# Mutating a minibinder against a DUF433 protein

## The starting design

The starting design is a helical minibinder of 81 residues, modelled against a DUF433 domain-containing protein from Cyanophyceae.

Target sequence: MKRDSNMARLSDRTADACIAGTRIPVWVLVNARSNLGISESQLLYDYPTLTAIDLANAWIYAQVNPEEIATAIQENEAD

Starting binder sequence: SPSPIIVLLEMLANGVIDKEEAEEGIEKMDIKEAIDILQLYVKAYERFLGILEPDSDEGKKIKENLKITKELLEEAKKEAS

Predicted complex (target, then binder):
């Protein structure tokens, strides 16, 4: 059970990569840290379902897929 | 699509696979990319270890994952040499 639910969420399968079990998109976390200046400690406090491992996975995903994340941020801020 | 190495290391960090399974997965992948991504994880885990209470459940989990990730990194460097 544990294997199935954790494995699926950081793999590429939709428009927005998400943190497993939380449905929080990686781009949301990147935007909070990079554009809104929210610290990692504050993110963990504000999002009690997130773990430090979840944030580490999100940061590495964003570092390896920077265009995908930038596009997702841009598309969600465009009007 | 995401690098297979990120998926593999996410599974390791979440307890879906163990170190031996991660070693087997890394052997099938681009070793230079694996080393680069393993180094990114080491740096991230070290940063979070500095934030977390060391004796908390999360601090213990990060410490354990850091140890395993460093071992995988050293093994990958040996294979690349």
């Amino acid at each position: 059970m544990k294997r199935d639910s954790n494995m699926a969420r950081l793999s590429d399968r939709t428009a927005d990569a998400c943190i497993a079990g939380t449905r929080i998109p990686v781009w949301v976390l990147v935007n909070a840290r990079s554009n809104l200046g929210i610290s990692e400690s504050q993110l963990l406090y504000d999002y009690p379902t997130l773990t430090a491992i979840d944030l580490a996975n999100a940061w590495i995903y964003a570092q390896v897929n920077p265009e995908e994340i930038a596009t997702a941020i841009q598309e969600n801020e465009a009007d | 699509s995401p690098s297979p190495i990120i998926v593999l290391l996410e599974m390791l960090a979440n307890g879906v696979i163990d170190k031996e399974e991660a070693e087997e997965g890394i052997e099938k992948m681009d070793i230079k990319e694996a080393i680069d991504i393993l180094q990114l994880y080491v740096k991230a885990y070290e940063r979070f270890l500095g934030i977390l209470e060391p004796d908390s459940d999360e601090g213990k989990k990060i410490k354990e994952n850091l140890k395993i990730t460093k071992e995988l990194l050293e093994e990958a460097k040996k294979e690349a040499s």

Helix 3 of the binder supplies most of the interface. Its I37, L40, Y41, A44, Y45 and F48 cover a largely nonpolar helical face of the target that includes A52, A56, I60 and V64, while its R47 and I51 meet target E40. Binder helices 1 and 4 add contacts on the flanks.

All structures and binding outcomes here come from computation, not measurement. Each step mutates the parent, meaning the best design so far, and only an improved variant replaces it.

## Step 1: A13→I and F48→G

A13→I with F48→G likely makes the binder far looser than the parent. Binder A13 only grazes target I53, but the F48 ring lies against target E40, L44, A52, L55, A56 and W59. Glycine has no side chain to fill that space and tends to destabilize helices, which may be why the variant cannot be placed reliably.

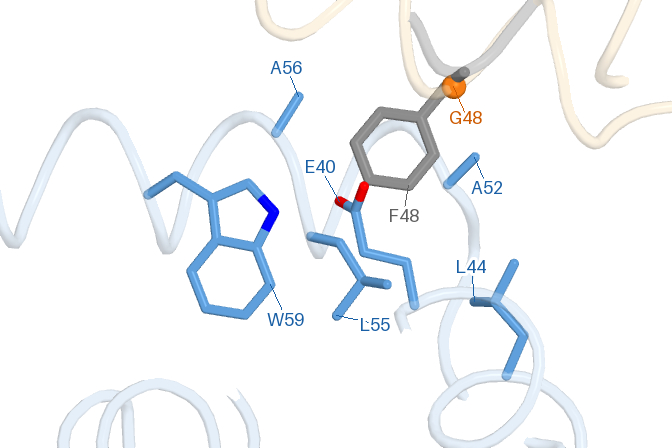
F48→G beside target E40, L44, A52, L55, A56 and W59, with the old side chain gray, the new residue orange and target residues blue. In every panel, a dashed line is a polar contact in that particular model; the text goes by what most predictions agree on, which may be fewer bonds.

## Step 2: L40→P and I51→M

Predicted affinity for the L40→P, I51→M variant goes down. Both positions keep their target partners, with P40 also reaching target Q63 and M51 reaching target S41. Proline cannot donate a backbone hydrogen bond, however, so strain in binder helix 3 may outweigh the added contact.

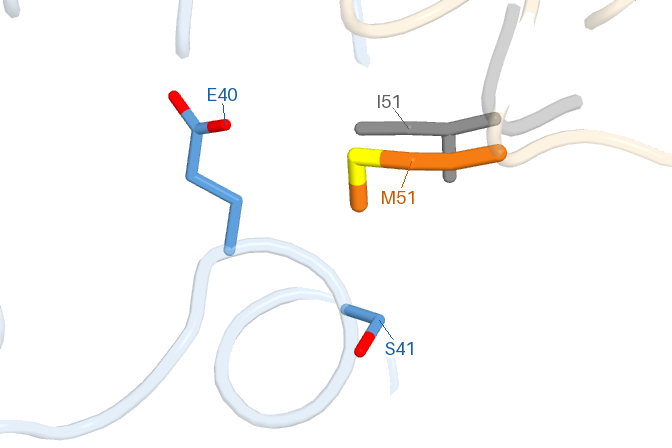
I51→M beside target E40 and S41.

## Step 3: Y41→S and I51→N

With Y41→S and I51→N on the binder, predicted binding is sharply down. In the parent, Y41 hydrogen-bonds to target N57 and covers target I60, while I51 leans on target E40. Small polar replacements probably sacrifice that reach and packing, although no dependable pose emerges to confirm it.

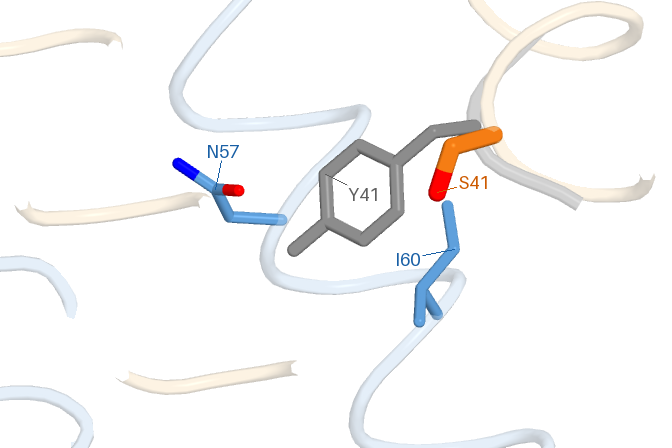
Y41→S near target N57 and I60, with the variant laid onto the parent's pose.

## Step 4: N14→S and N65→M

N14→S and N65→M are predicted to render the binder more potent at binding the target. In helix 1, S14 gives up marginal contacts with target N6, I53 and D54. In helix 4, M65 only brushes target I53, as asparagine did. The contacts do not explain the gain, though methionine generally suits helices better. This variant becomes the parent.

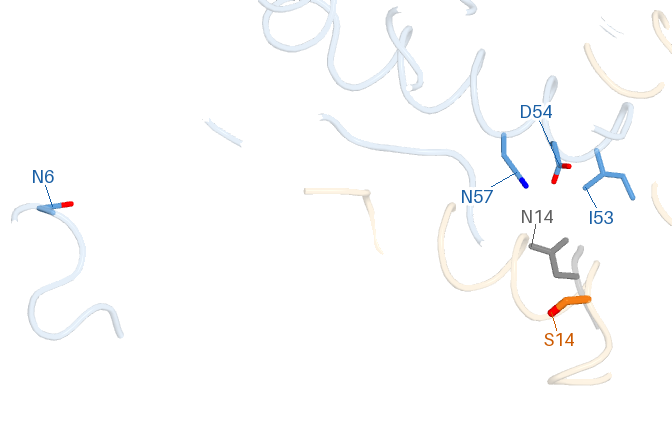
N14→S near target N6, I53, D54 and N57.

## Step 5: V16→E and E58→Q

The V16→E, E58→Q variant is a better predicted binder than the parent. Loop position 16 has no lasting target contact before or after. Like the glutamate it replaces, binder Q58 rests on target T51 and hydrogen-bonds to the backbone of target A52. With these contacts unchanged, relocating a negative charge is one possible cause. Both mutations are carried forward.

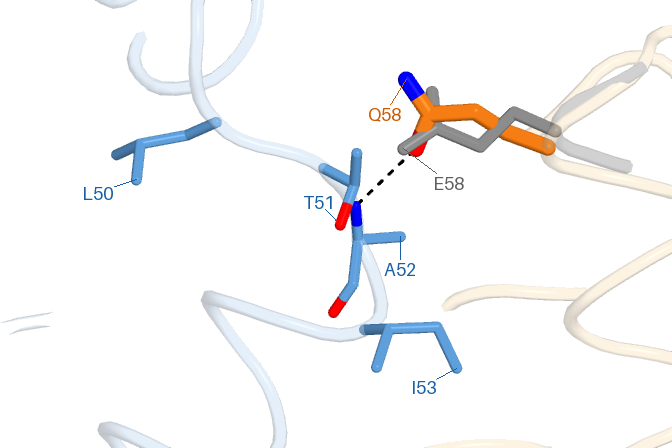
E58→Q beside target L50, T51, A52 and I53.

## Step 6: F48→I and Q58→A

Following F48→I and Q58→A, the modelled complex is much less stable. Binder I48 still meets target A52, L55 and A56 but misses E40 and W59. Binder A58 can neither reach target T51 nor keep the hydrogen bond to target A52. Either loss could be responsible.

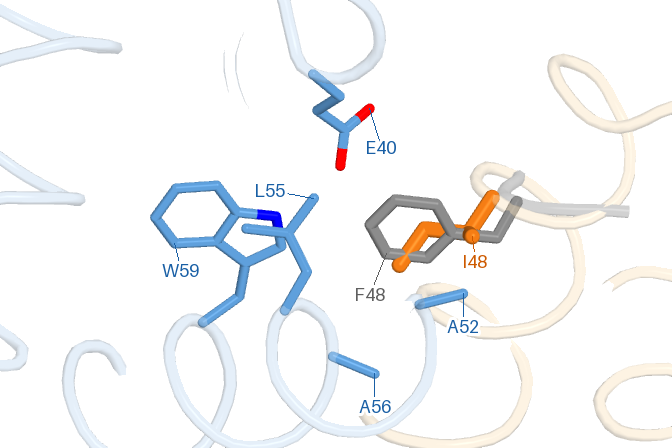
F48→I among target E40, A52, L55, A56 and W59.

## Step 7: I6→L and R47→Q

I6→L with R47→Q likely yields a much looser binder. The pose shifts: binder position 6 moves from target I60 to R33 and W59, and position 47 trades its salt bridge with target E40 for a hydrogen bond to target N57. Binder I51 also leaves E40. The charge pair may help hold helix 3 in register.

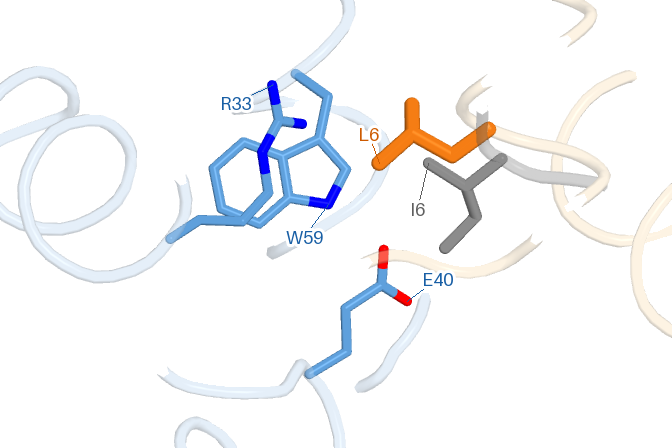
I6→L near target R33, E40 and W59, with the parent laid onto the new pose.

## Step 8: I6→L and F48→L

Predicted affinity for the I6→L, F48→L variant goes up. With R47 present, binder L6 keeps target I60 and extends to Y61 and V64. The smaller L48 releases target L55 and W59 but retains E40, A52 and A56. Binder A13 and Y41 gain packing on target I53 and A56, respectively. The leucines may let the helices settle more snugly, though their contributions cannot be separated. Both enter the parent.

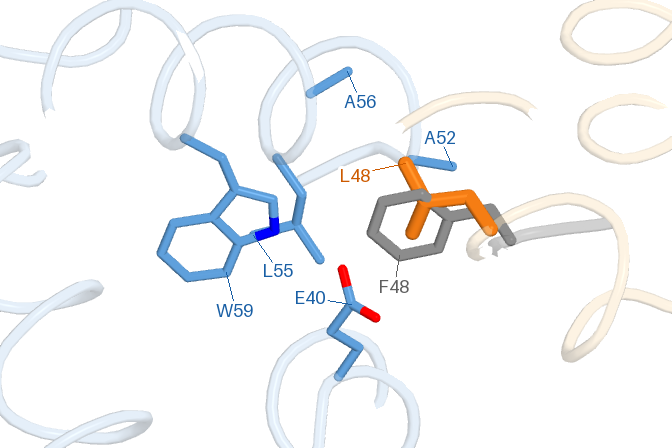
F48→L among target E40, A52, L55, A56 and W59.

## Step 9: L6→V and E10→A

With L6→V and E10→A, computed binding falls below the parent's. Binder V6 merely skims target I60 and V64. A10 loses glutamate's hydrogen bond to the backbone of target M7 and scarcely reaches target N57. The pose shifts, suggesting that helix 1 needs longer side chains to stay seated.

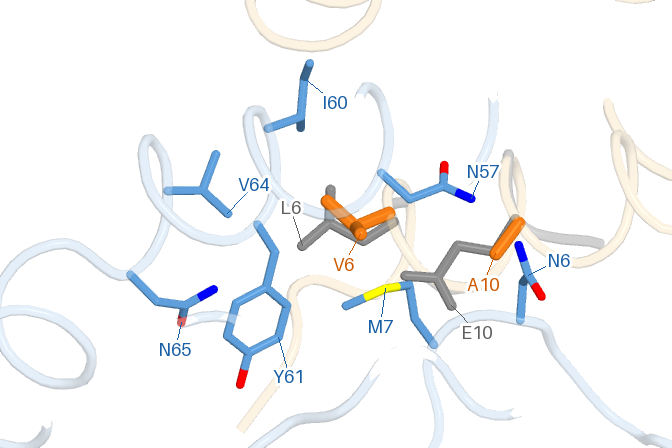
L6→V and E10→A near target M7, N57, I60, Y61 and V64.

## Step 10: E10→L and L52→F

E10→L and L52→F are expected to render the binder less potent. Loop residue F52 adds target L44 to its contact with target A52. Binder L10 keeps target N57 but cannot hydrogen-bond to M7, and some packing on target I53 and I60 is lost elsewhere. The extra nonpolar surface apparently does not compensate.

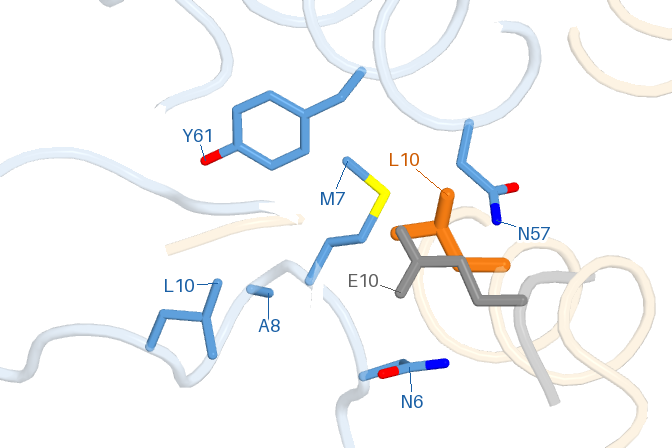
E10→L near target N6, M7, A8, N57 and Y61.

## Step 11: L6→H and K61→H

The L6→H, K61→H variant is predicted to bind worse than the parent. Binder H61 stays on target I53, while H6 exchanges target V64 for N57. The backbone of binder S1 gains hydrogen bonds to target Y61 and N65, but binder A13 and Y41 lose the packing acquired in step 8. Polar histidine may suit these nonpolar patches poorly.

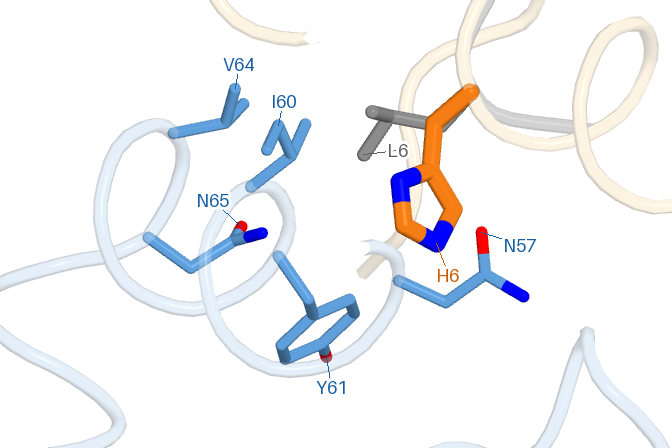
L6→H beside target N57, I60, Y61, V64 and N65.

## Step 12: L40→M and R47→M

Following L40→M and R47→M, the complex is predicted to be far less stable. Binder M40 preserves the contacts with target I60 and Q63. M47 still touches target E40 but, being neutral, forms no salt bridge, and binder E10 loses its hydrogen bond. Packing alone seems an inadequate substitute for arginine's charge.

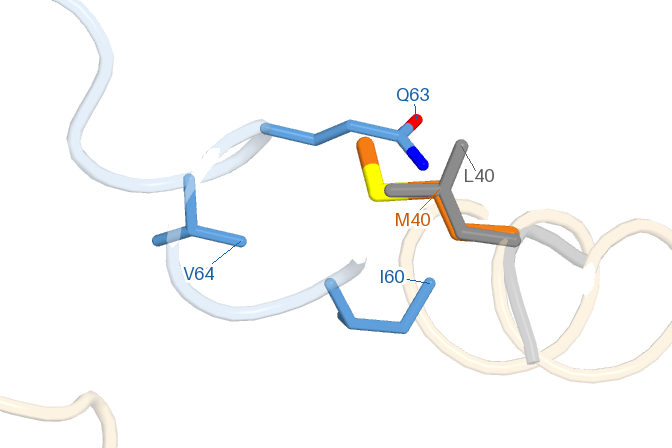
L40→M beside target I60, Q63 and V64.

## Step 13: I51→S and K61→M

I51→S with K61→M likely loosens binding greatly. Binder M61 remains on target I53, and S51 replaces packing with hydrogen bonds to target E40 and, through the backbone, S41. Farther away, binder E10 leaves target M7 and binder I37 leaves target V64. Hydrogen bonds compete with water, so the new ones may not repay these losses.

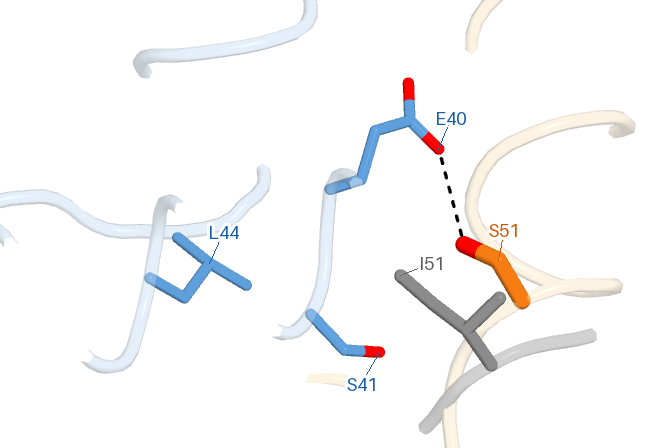
I51→S beside target E40, S41 and L44.

## Step 14: L6→A and L40→I

Predicted affinity for the L6→A, L40→I variant drops steeply. Binder A6 no longer reaches target I60, Y61 or V64, and I40 keeps target I60 but loses Q63. The pose shifts, and binder E10 and A13 shed contacts too, as might be expected if L6 anchors helix 1.

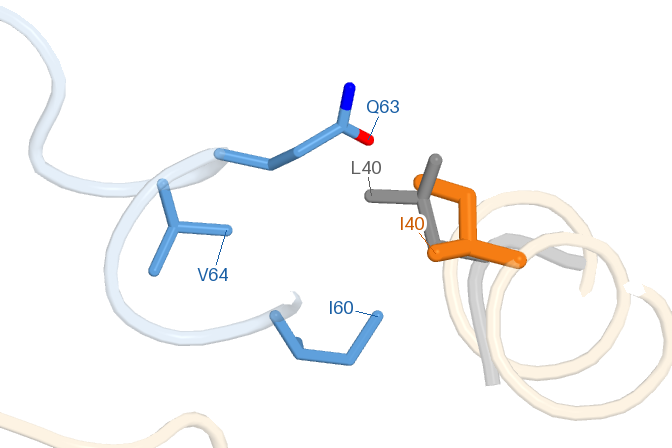
L40→I beside target I60, Q63 and V64.

## Step 15: M11→Q and L48→F

With M11→Q and L48→F, modelled binding is far below the parent's. Neither residue at binder position 11 steadily engages the target. In a shifted pose, F48 lies on target N57, I60 and Y61, away from the site L48 occupied. Phenylalanine fitted that site in earlier parents, so bulk alone is an incomplete explanation; Q11 may disturb the binder's own packing.

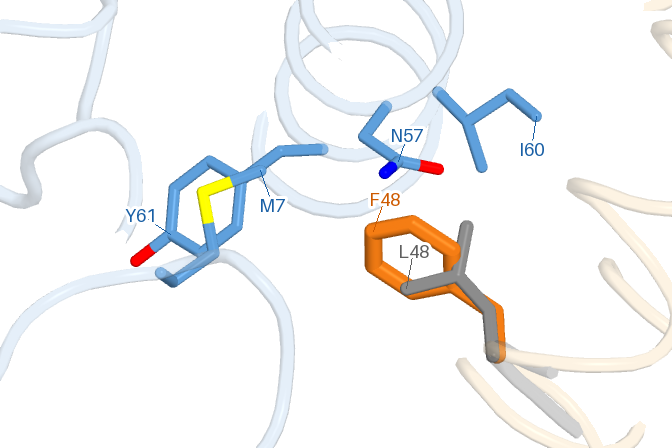
L48→F near target M7, N57, I60 and Y61, with the parent laid onto the new pose.

## Step 16: I51→L and I62→F

I51→L and I62→F are predicted to render the binder much less potent. L51 still meets target E40, and F62 still meets target A52 and I53, so local contacts offer no explanation. The altered shapes may act at a distance, since binder E10 separates from target M7 and binder Y41 from target A56.

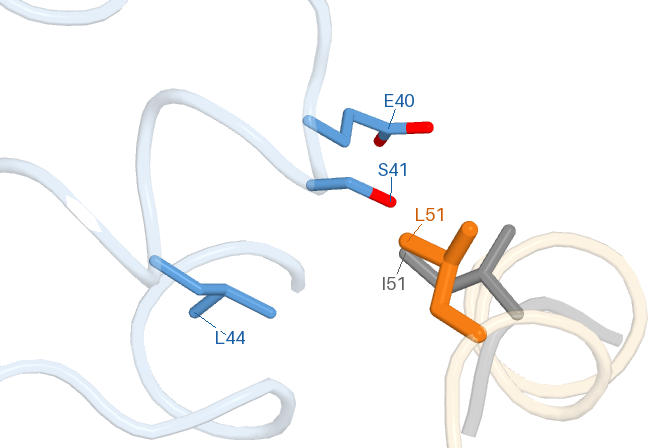
I51→L beside target E40, S41 and L44.

## Step 17: Y45→M and R47→W

The Y45→M, R47→W variant is a far worse predicted binder than the parent. It removes the ring that covers target I53 and A56 and puts a bulky neutral group where arginine paired with target E40. Both changes could matter, but the variant's placement is too uncertain to assign new contacts.

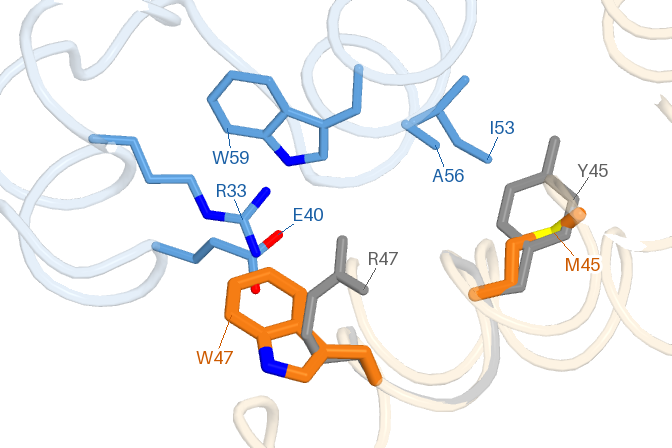
Y45→M and R47→W near target R33, E40, I53, A56 and W59, with the variant laid onto the parent's pose.

## Step 18: E10→D and L48→Y

Following E10→D and L48→Y, the computed complex is much less stable. The binder docks differently, with D10 forming a salt bridge to target R33 and a hydrogen bond to target Q63, and Y48 lying on target N57, I60 and Y61. Aspartate may be too short to reach target M7, and tyrosine's hydroxyl may fit poorly where leucine sat.

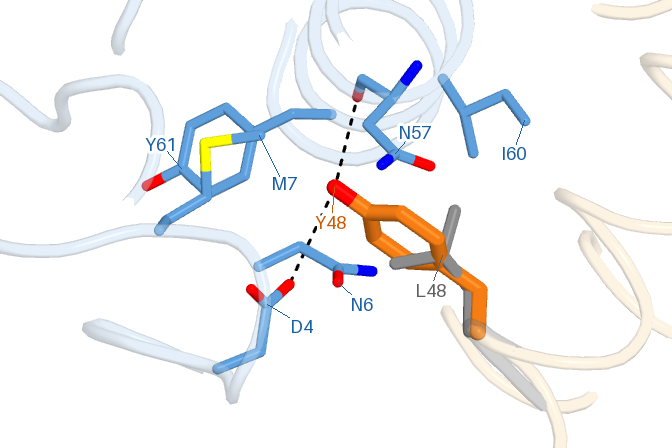
L48→Y near target M7, N57, I60 and Y61, with the parent laid onto the new pose.

## Step 19: R47→N and L52→I

R47→N with L52→I likely makes the binder far looser. Binder I52 maintains the contact with target A52, but the short, neutral N47 finds no stable partner, and binder E10 detaches from target M7. The missing salt bridge to target E40 is again a plausible cause.

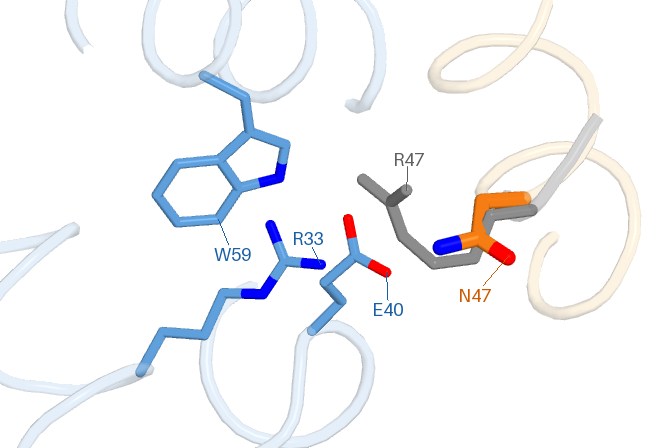
R47→N near target R33, E40 and W59.

## The final design

The best design is the parent established in step 8, which carries I6→L, N14→S, V16→E, F48→L, E58→Q and N65→M. It is predicted to bind far better than the starting design, and its interface is modelled with confidence. In this final model, binder E16 hydrogen-bonds to target N6 and binder M65 rests against target I53, although neither contact was firm when those mutations were introduced.

Final binder sequence: SPSPILVLLEMLASGEIDKEEAEEGIEKMDIKEAIDILQLYVKAYERLLGILEPDSDQGKKIKEMLKITKELLEEAKKEAS

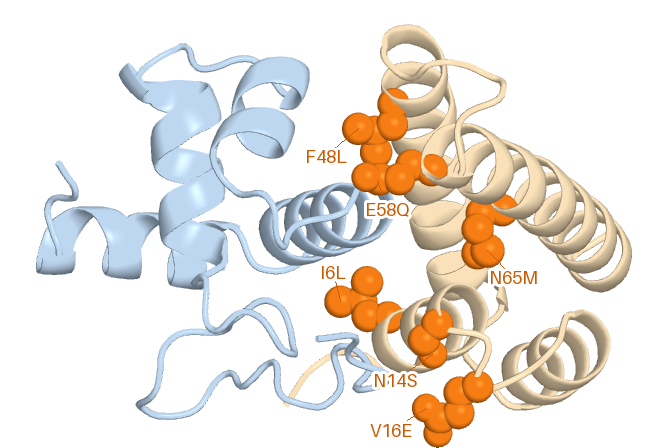
The final complex, with the target pale blue, the binder pale orange and side chains that differ from the start as orange spheres.

## What this target wants from a binder

The predictions favor nonpolar packing along the target helix from A52 to V64. On the binder, this means leucine at 6, 40 and 48, tyrosine at 41 and 45, and aliphatic side chains such as I37, L52 and I62, with I51 against target E40 nearby. Fit appears to matter more than size, since the favored design has leucine at 48 although phenylalanine touched more of the target.

They also favor polar side chains with enough reach: binder R47 to target E40, binder Y41 to target N57, and binder E10 and Q58 to the target backbone at M7 and A52, respectively. Every variant lacking R47 is predicted to bind far worse, and every variant lacking E10 worse or far worse.

The predictions argue against glycine or proline in helix 3, small or polar residues at 6 and 51, and assuming that a similar nonpolar side chain at 40 or 51 is a safe exchange. Because the mutations came in pairs, each single-position preference remains an inference.